# A nanobody against a RelE/ParE family toxin

Our target was a type II toxin-antitoxin system RelE/ParE family toxin from the Chryseobacterium group.

Target sequence: MLYFKVMKIEITPEFQAKLKRQIIYISQDKPLAAKNLSKLIYSEIRKNGNMAFKHKISKFFRSDQIRELIVKGSSIIYEIVRSENKIVVFGFHKWEEELRE

Starting nanobody, numbered sequentially along the chain: EVQLVESGGGLVQAGDSLRLSCTASGRTRHVLNMAWFRQAPGKEREFVSVINISSGRTDYADSVRGRFSISADSAKNTVYLQMNSLKPEDTAVYYCAVSFDFIQPKKKSPGEYDHWGQGTQVTVSS

A model of the two together, with the target as the first chain:
Amino acid sequence: MLYFKVMKIEITPEFQAKLKRQIIYISQDKPLAAKNLSKLIYSEIRKNGNMAFKHKISKFFRSDQIRELIVKGSSIIYEIVRSENKIVVFGFHKWEEELRE
Amino acid sequence: EVQLVESGGGLVQAGDSLRLSCTASGRTRHVLNMAWFRQAPGKEREFVSVINISSGRTDYADSVRGRFSISADSAKNTVYLQMNSLKPEDTAVYYCAVSFDFIQPKKKSPGEYDHWGQGTQVTVSS
Repeated sequence: MLYFKVMKIEITPEFQAKLKRQIIYISQDKPLAAKNLSKLIYSEIRKNGNMAFKHKISKFFRSDQIRELIVKGSSIIYEIVRSENKIVVFGFHKWEEELRE
Repeated sequence: EVQLVESGGGLVQAGDSLRLSCTASGRTRHVLNMAWFRQAPGKEREFVSVINISSGRTDYADSVRGRFSISADSAKNTVYLQMNSLKPEDTAVYYCAVSFDFIQPKKKSPGEYDHWGQGTQVTVSS
């Protein structure tokens, strides 16, 4: 029998600011693409409350509770906080250049 | 939230050395990069140096390369800026900043950093 634990989702102001900056940048030339990307990212974050443990452990942090959700070439970085049954979405990185290492 | 406390500033003479410290507290496990910026009177805040806490990779502004060295003590959530061969033009308020999410240490824009310290004054007399 498959059991899924639904987790509360917190989104930090730092994440929101960085996503907003990227969306504003895109919208100057491609307003529909910017709107669709914003909707997609938040939709994927909402789904993450059910599937938090299935996404890639971030190799850039020293914790197996920090994961990356990849959406359209962007990393959405979150922490699983098991003691509070929540995820905290705290980082946003758009992969526009080759990653080193 | 992350709190940043700088220390080590002061008044020195040209040619002297000085070491700045910045200690982070709070959500330090989310910190990926720590950096130093500086702001001289009447000028914009400018990049000095950055270190990626995980990889140890560093970068420097051209004006300080070879004279300044950034290092980290990850056990203490602290970074240091060793400033050698100081010049009067290094006079500024030095600020510590952190970023949660950029992967490359080449980010030199203040807008890419998530939290800032209050600053520490460095004054270099001739």

Every structure and every effect on binding that follows was computed, and none was measured.

## Around the target's Lys18 and Glu14

In the first trial, two mutations went into the nanobody's CDR3 loop, Gln104 to Arg and Asp114 to Lys. Predicted binding was far weaker, so the starting sequence remained our working design. Asp114 had rested against the target's Glu14 and formed a salt bridge with its Lys18, while Gln104 had only grazed the target's Glu98 and Leu99. The variant could not be placed reliably. We might suspect that one lysine repelled the other, but the trial did not separate the two mutations.

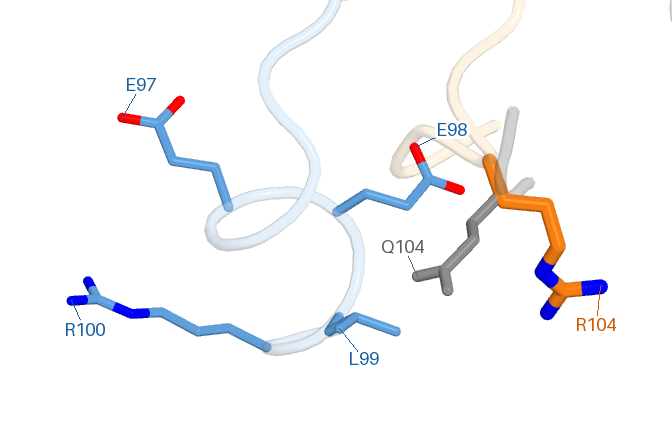
Gln104 to Arg, with the old side chain in gray, the new one in orange, and the target's Glu97, Glu98, Leu99 and Arg100 in blue. Here and below, any dashes link polar atoms that lie close in one sampled model; the description keeps to bonds found in a majority of the models.

Trial 2 changed Asp101 to Ser, also in CDR3. Predicted affinity was higher, and this became the working design. The aspartate had lain against the target's Lys18, Gly91 and Phe92, with a salt bridge to the lysine. Serine gave up that bridge but still touched Lys18 and kept the hydrogen bond to the Phe92 backbone. Next door, the binder's Phe102 gained contact with the target's His93. Perhaps a small hydrogen-bonding group fitted beside this strand better than a charged one.

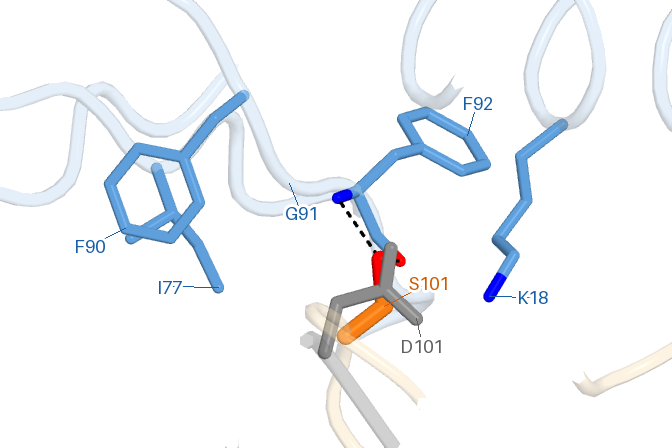
Asp101 to Ser, with the target's Lys18, Gly91 and Phe92.

Trial 3 combined Arg27 to His, in CDR1, with Gln104 to Arg. The pair gave much lower predicted affinity and was dropped. Arg27 had made a salt bridge to the target's Glu14, and Gln104 had brushed its His93 and Lys94. No dependable model of the new complex emerged. Histidine, short and mostly neutral, could have failed to keep the bridge, although Arg104 may have contributed too.

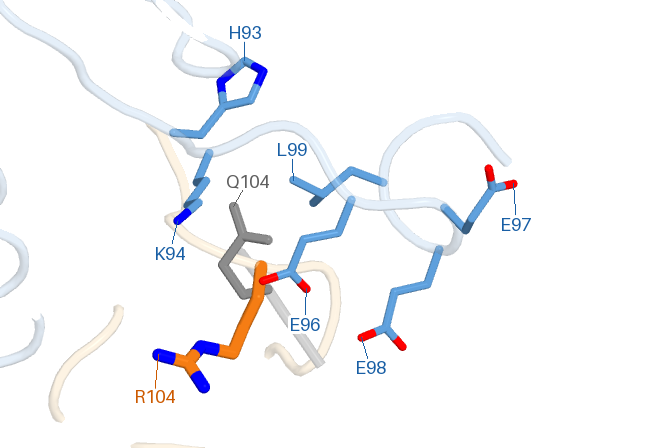
Gln104 to Arg, near the target's His93, Lys94 and Glu96.

In trial 4, Arg27 to Glu came with Arg57 to His, in CDR2. Predicted binding was weaker, and neither was kept. Position 27 lost its salt bridge to the target's Glu14, and position 57 its faint contact with the target's Glu101. The backbone of the binder's Ser54 did gain a hydrogen bond to the target's Arg62. The lost bridge seemed the likelier cost, though it was not isolated.

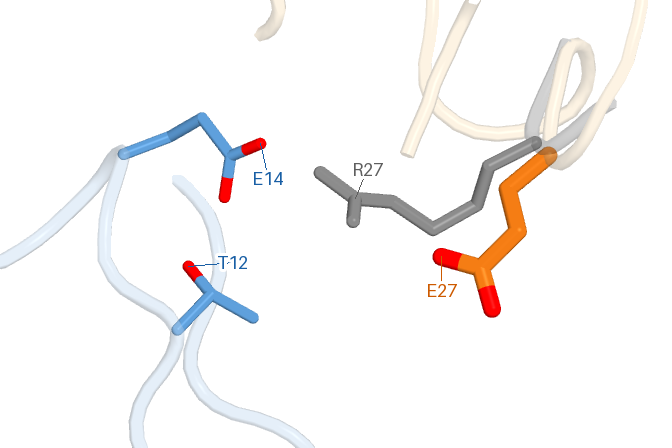
Arg27 to Glu, beside the target's Thr12 and Glu14.

Trial 5 brought us back to CDR3 with Phe100 to Ile and Ser101 to Asn. Predicted affinity came out lower, leaving the working design as it was. Phe100 had spanned the target's Glu14 and Phe90, whereas isoleucine reached only Glu14. Asn101 touched the target's Lys18 and Gly91 but lacked serine's hydrogen bond to the Phe92 backbone. The whole nanobody also shifted, with its Arg27 trading the target's Glu14 for Glu10 and its Asp114 leaving Glu14. Either mutation could have unsettled the loop.

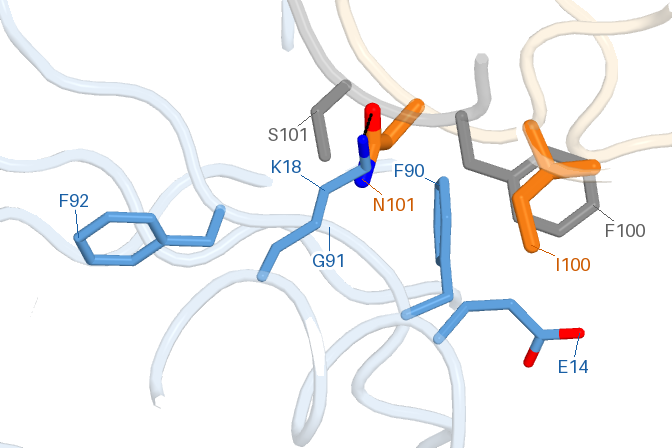
Phe100 to Ile and Ser101 to Asn, with the target's Glu14, Lys18, Phe90, Gly91 and Phe92.

## The target's Glu96 loop and the CDR1 contacts

Trial 6 took Pro105 to Glu, further along CDR3. Predicted binding was essentially unchanged, and the proline stayed. It had made no lasting contact with the target, while the glutamate came near the target's Glu96. Like charges repel, but solvent may have softened the encounter at this edge of the interface.

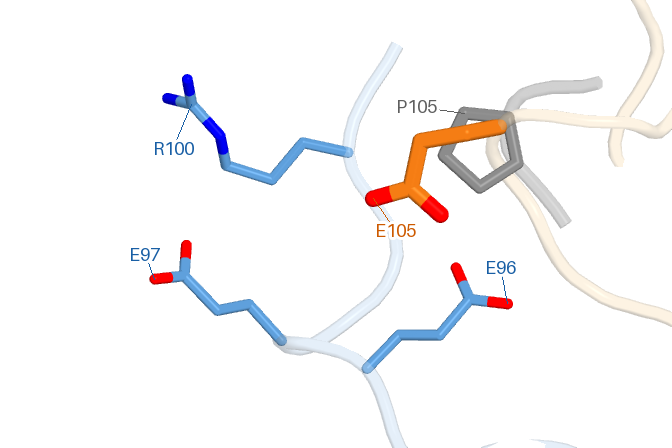
Pro105 to Glu, near the target's Glu96, Glu97 and Arg100.

Trial 7 made a single mutation in CDR1, Arg27 to Leu. Predicted affinity was far lower, so arginine remained. Leucine had no way to reproduce the salt bridge with the target's Glu14, and the variant found no convincing position on the target. Notice that the earlier variant carrying glutamate here had suffered less. Charge alone therefore seemed an incomplete explanation, and a polar side chain may have mattered as well.

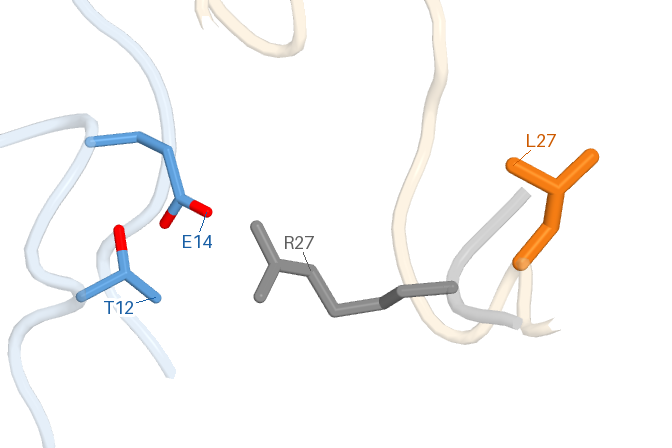
Arg27 to Leu, overlaid on the earlier design's pose, with the target's Thr12 and Glu14.

Trial 8 changed His30 to Tyr in the same loop. Predicted binding was stronger, and Tyr30 joined Ser101 in the working design. Histidine had hydrogen-bonded to the target's Glu79 and leaned on its Phe90. Tyrosine did both and also settled against Glu79 and Val88, so the larger ring plausibly covered more of these strands while keeping a polar tip. Elsewhere, the binder's Arg27 moved its salt bridge from Glu14 to Glu10, close to the target's positive Lys86. The binder's Ile103 gained contact with Lys18, and its Phe102 left the target's Phe60.

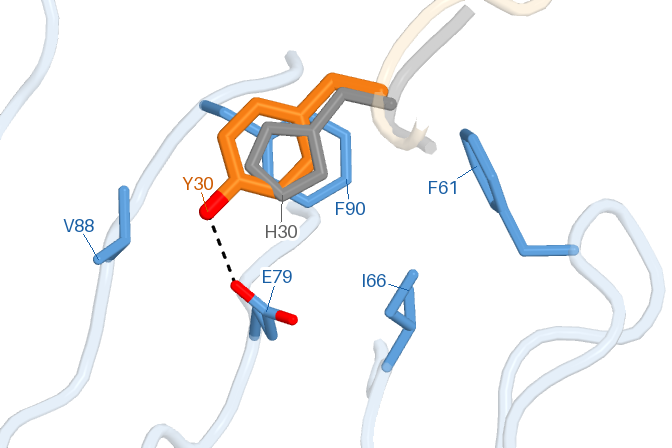
His30 to Tyr, with the target's Glu79, Val88 and Phe90.

## The target's strand from Phe90 to His93

Trial 9 paired Tyr30 to Asp with Phe102 to Asn, in CDR3. The result was much weaker predicted binding, and both were discarded. Tyr30 had covered the target's Glu79, Val88 and Phe90, and the Phe102 backbone had hydrogen-bonded to its His93. The new complex was too uncertain to read. Aspartate would have removed a ring and set one acid beside another, but we could not divide the blame between the mutations.

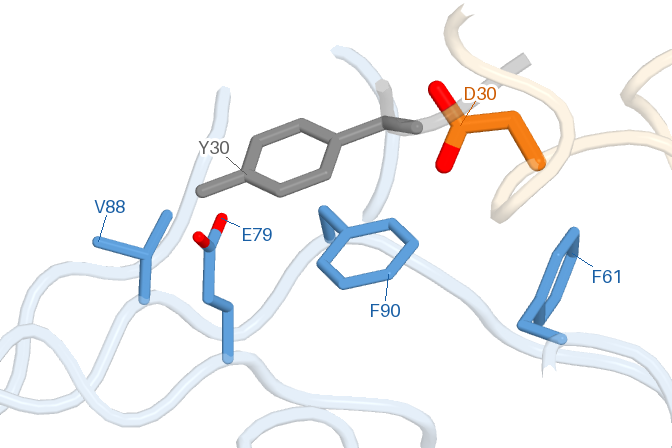
Tyr30 to Asp, with the target's Phe61, Glu79, Val88 and Phe90.

Trial 10 introduced Phe100 to Leu and Ile103 to Glu, both in CDR3. Predicted affinity was far lower, and the working design stood. Phe100 had lain against the target's Glu14 and Phe90, and Ile103 among its Lys18, Gln22, Phe92 and Lys94. Without a trustworthy placement for the variant, we could only infer that losing the flat ring, putting a charge beside Phe92, or both had spoiled the fit.

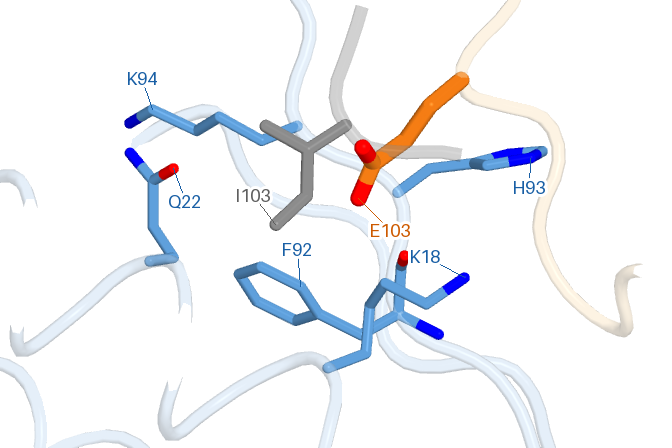
Ile103 to Glu, overlaid on the earlier design's pose, with the target's Lys18, Gln22, Phe92 and Lys94.

Trial 11 stayed in CDR3 with Phe102 to Pro and Lys107 to Asn. Together they gave higher predicted affinity, and both entered the working design. Where Phe102 had offered a backbone hydrogen bond to the target's His93, proline nestled against Phe60, Ile77 and His93. The binder's Ser101 lost its packing against Phe92, and Ile103 drew away from Lys18. Position 107 had no persistent contact before or after. That made the compact, rigid proline the likelier contributor, though it was never tested alone.

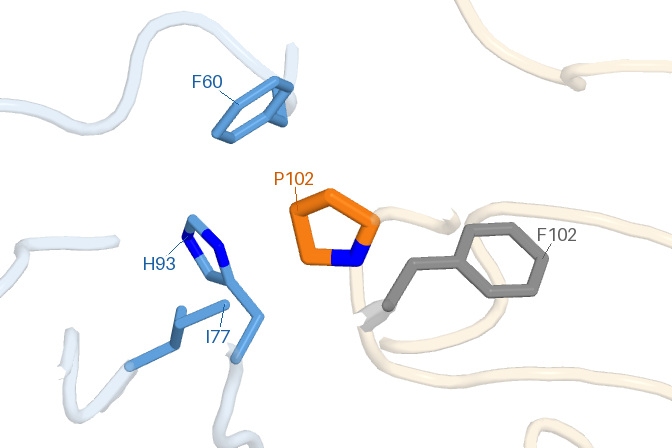
Phe102 to Pro, with the old binder overlaid on the new pose, beside the target's Phe60, Ile77 and His93.

## CDR1 against the target's Glu10, Glu79 and Phe60

Trial 12 changed Arg27 to Asn. Predicted binding was weaker, and the mutation was set aside. Arginine had paired with the target's Glu10 despite the nearby Lys86, whereas asparagine held no stable contact, presumably for want of reach and charge. A backbone hydrogen bond from the binder's framework residue Glu1 to the target's Glu14 also disappeared.

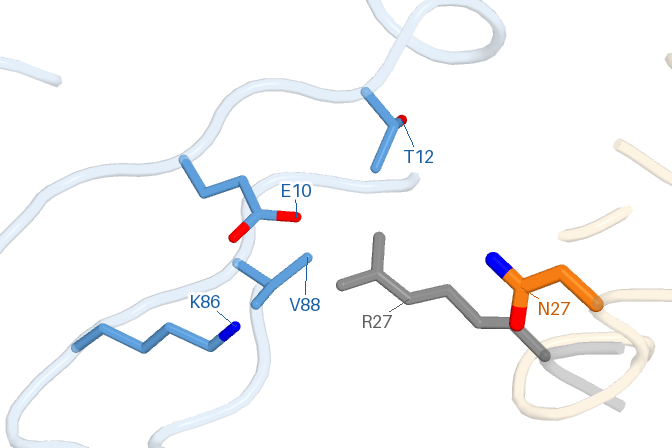
Arg27 to Asn, with the target's Glu10, Thr12, Lys86 and Val88.

With Arg29 to Tyr, in trial 13, predicted affinity was much lower, and the arginine was retained. It had lain along the target's Glu79 and formed a salt bridge with it. Tyrosine still touched Glu79, reached the target's Ile66 and hydrogen-bonded to its Ser63. Those additions apparently could not replace the charge pair, and the binder's Glu1 lost its hydrogen bond here too.

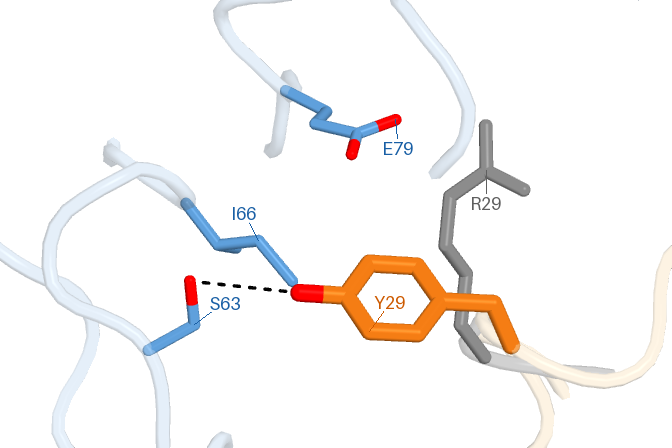
Arg29 to Tyr, with the target's Ser63, Ile66 and Glu79.

Trial 14 combined Arg27 to Lys with Gln104 to Asn. Predicted affinity was about the same, and neither was carried forward. Lysine only skimmed the target's Glu10, where arginine had formed a salt bridge, while Asn104 turned a glancing contact with the target's Glu96 into a hydrogen bond. A positive charge at position 27 may have been enough, or a loss there and a gain at 104 may have cancelled.

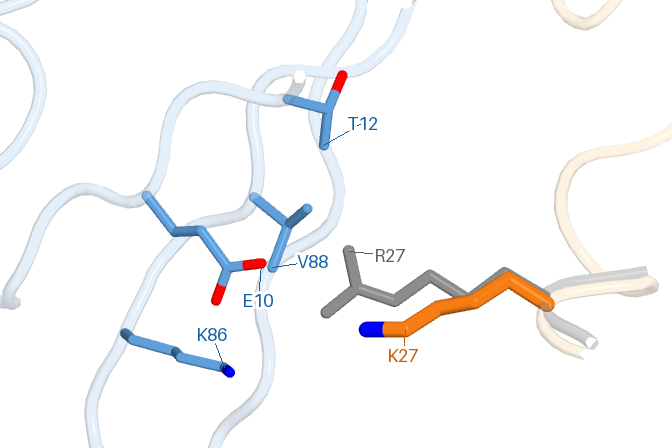
Arg27 to Lys, with the target's Glu10, Thr12, Lys86 and Val88.

Trial 15 took Leu32 to Trp, also in CDR1. Predicted binding became far weaker, so leucine stayed. Both side chains sat against the target's Phe60 and Phe61. With tryptophan, however, the binder's Pro102 lost Phe60 and its Glu1 lost the bond to Glu14, although its Ser99 gained a hydrogen bond to Lys18. The bulky ring may have crowded the patch, but the contacts did not fully explain so large an effect.

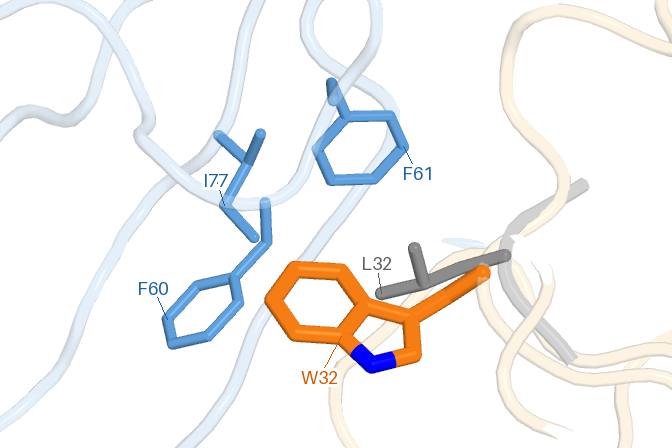
Leu32 to Trp, with the target's Phe60, Phe61 and Ile77.

In trial 16, Arg29 to Asp gave far lower predicted affinity and was not adopted. The salt bridge with the target's Glu79 gave way to neighboring negative charges, and the binder's Glu1 again lost its hydrogen bond. Taken with the tyrosine result, this suggested that position 29 needed a positive charge to pair with Glu79.

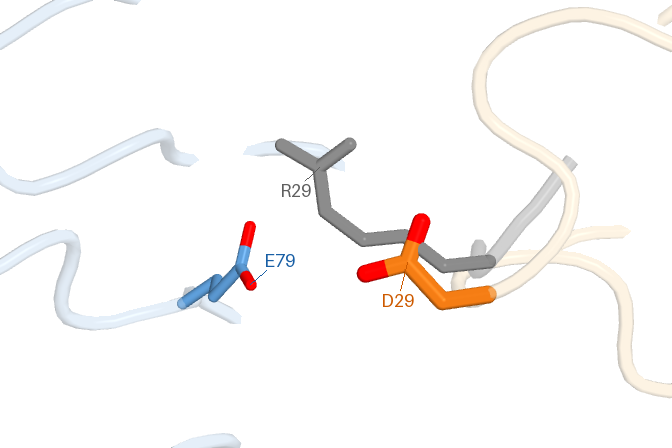
Arg29 to Asp, beside the target's Glu79.

## The base of CDR3

Trial 17 changed Tyr113 to Ser. Predicted binding was weaker, and the working design kept its tyrosine. That residue had made only a marginal contact with the target's Lys18, and serine made none that lasted. Further away, the binder's Ser101 lost its hydrogen bond to the Phe92 backbone and Glu1 its bond to Glu14, while Ile103 met the target's Trp95. Tyr113 may therefore have helped by supporting the shape of the loop.

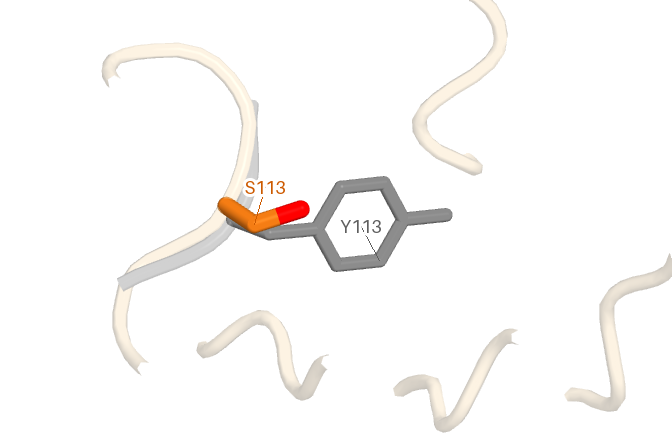
Tyr113 to Ser, with no target residue near enough to be drawn.

## The whole interface

The best design overall was the one from trial 11, carrying His30 to Tyr, Asp101 to Ser, Phe102 to Pro and Lys107 to Asn. Its predicted binding was far stronger than that of the starting nanobody, and its interface was modelled with moderate confidence.

Final sequence: EVQLVESGGGLVQAGDSLRLSCTASGRTRYVLNMAWFRQAPGKEREFVSVINISSGRTDYADSVRGRFSISADSAKNTVYLQMNSLKPEDTAVYYCAVSFSPIQPKNKSPGEYDHWGQGTQVTVSS

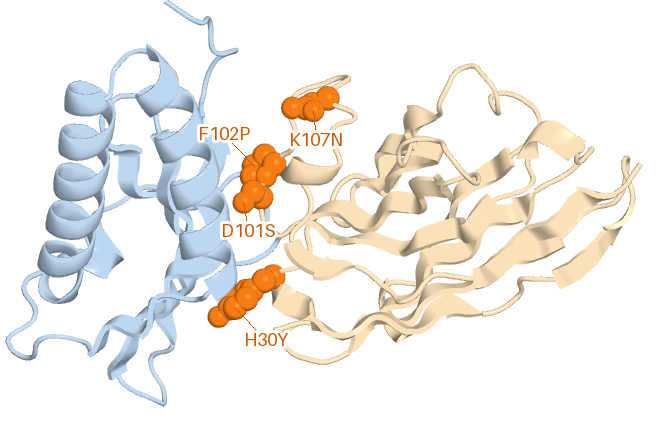
The final complex, with the target in pale blue, the binder in pale orange, and the side chains that differ from the start as orange spheres.

So what did this target want from a binder? In CDR1, the predictions favored a long, positive side chain at position 27, near the target's Glu10, and arginine at 29, paired with its Glu79. They favored tyrosine at 30, to hydrogen-bond to Glu79 while covering Val88 and Phe90, and a medium-sized hydrophobic residue, leucine, at 32 against the target's Phe60 and Phe61.

In CDR3, they favored a small serine at 101, bonded to the target's Phe92 backbone. With less certainty, because the mutations came in pairs, they favored phenylalanine at 100, proline at 102 and isoleucine at 103. The binder's Ser109, Glu112, Asp114 and His115 supplied polar and charged partners for Glu14, Lys18 and Arg21 on the target's helix, though none was tested alone.

The predictions argued against removing the positive charges at 27 and 29, placing acids beside the target's Glu79, putting tryptophan at 32, or trimming Tyr113 to serine. Arginine at 104 and lysine at 114 remained suspect, since they appeared only in paired mutations with far weaker predicted binding.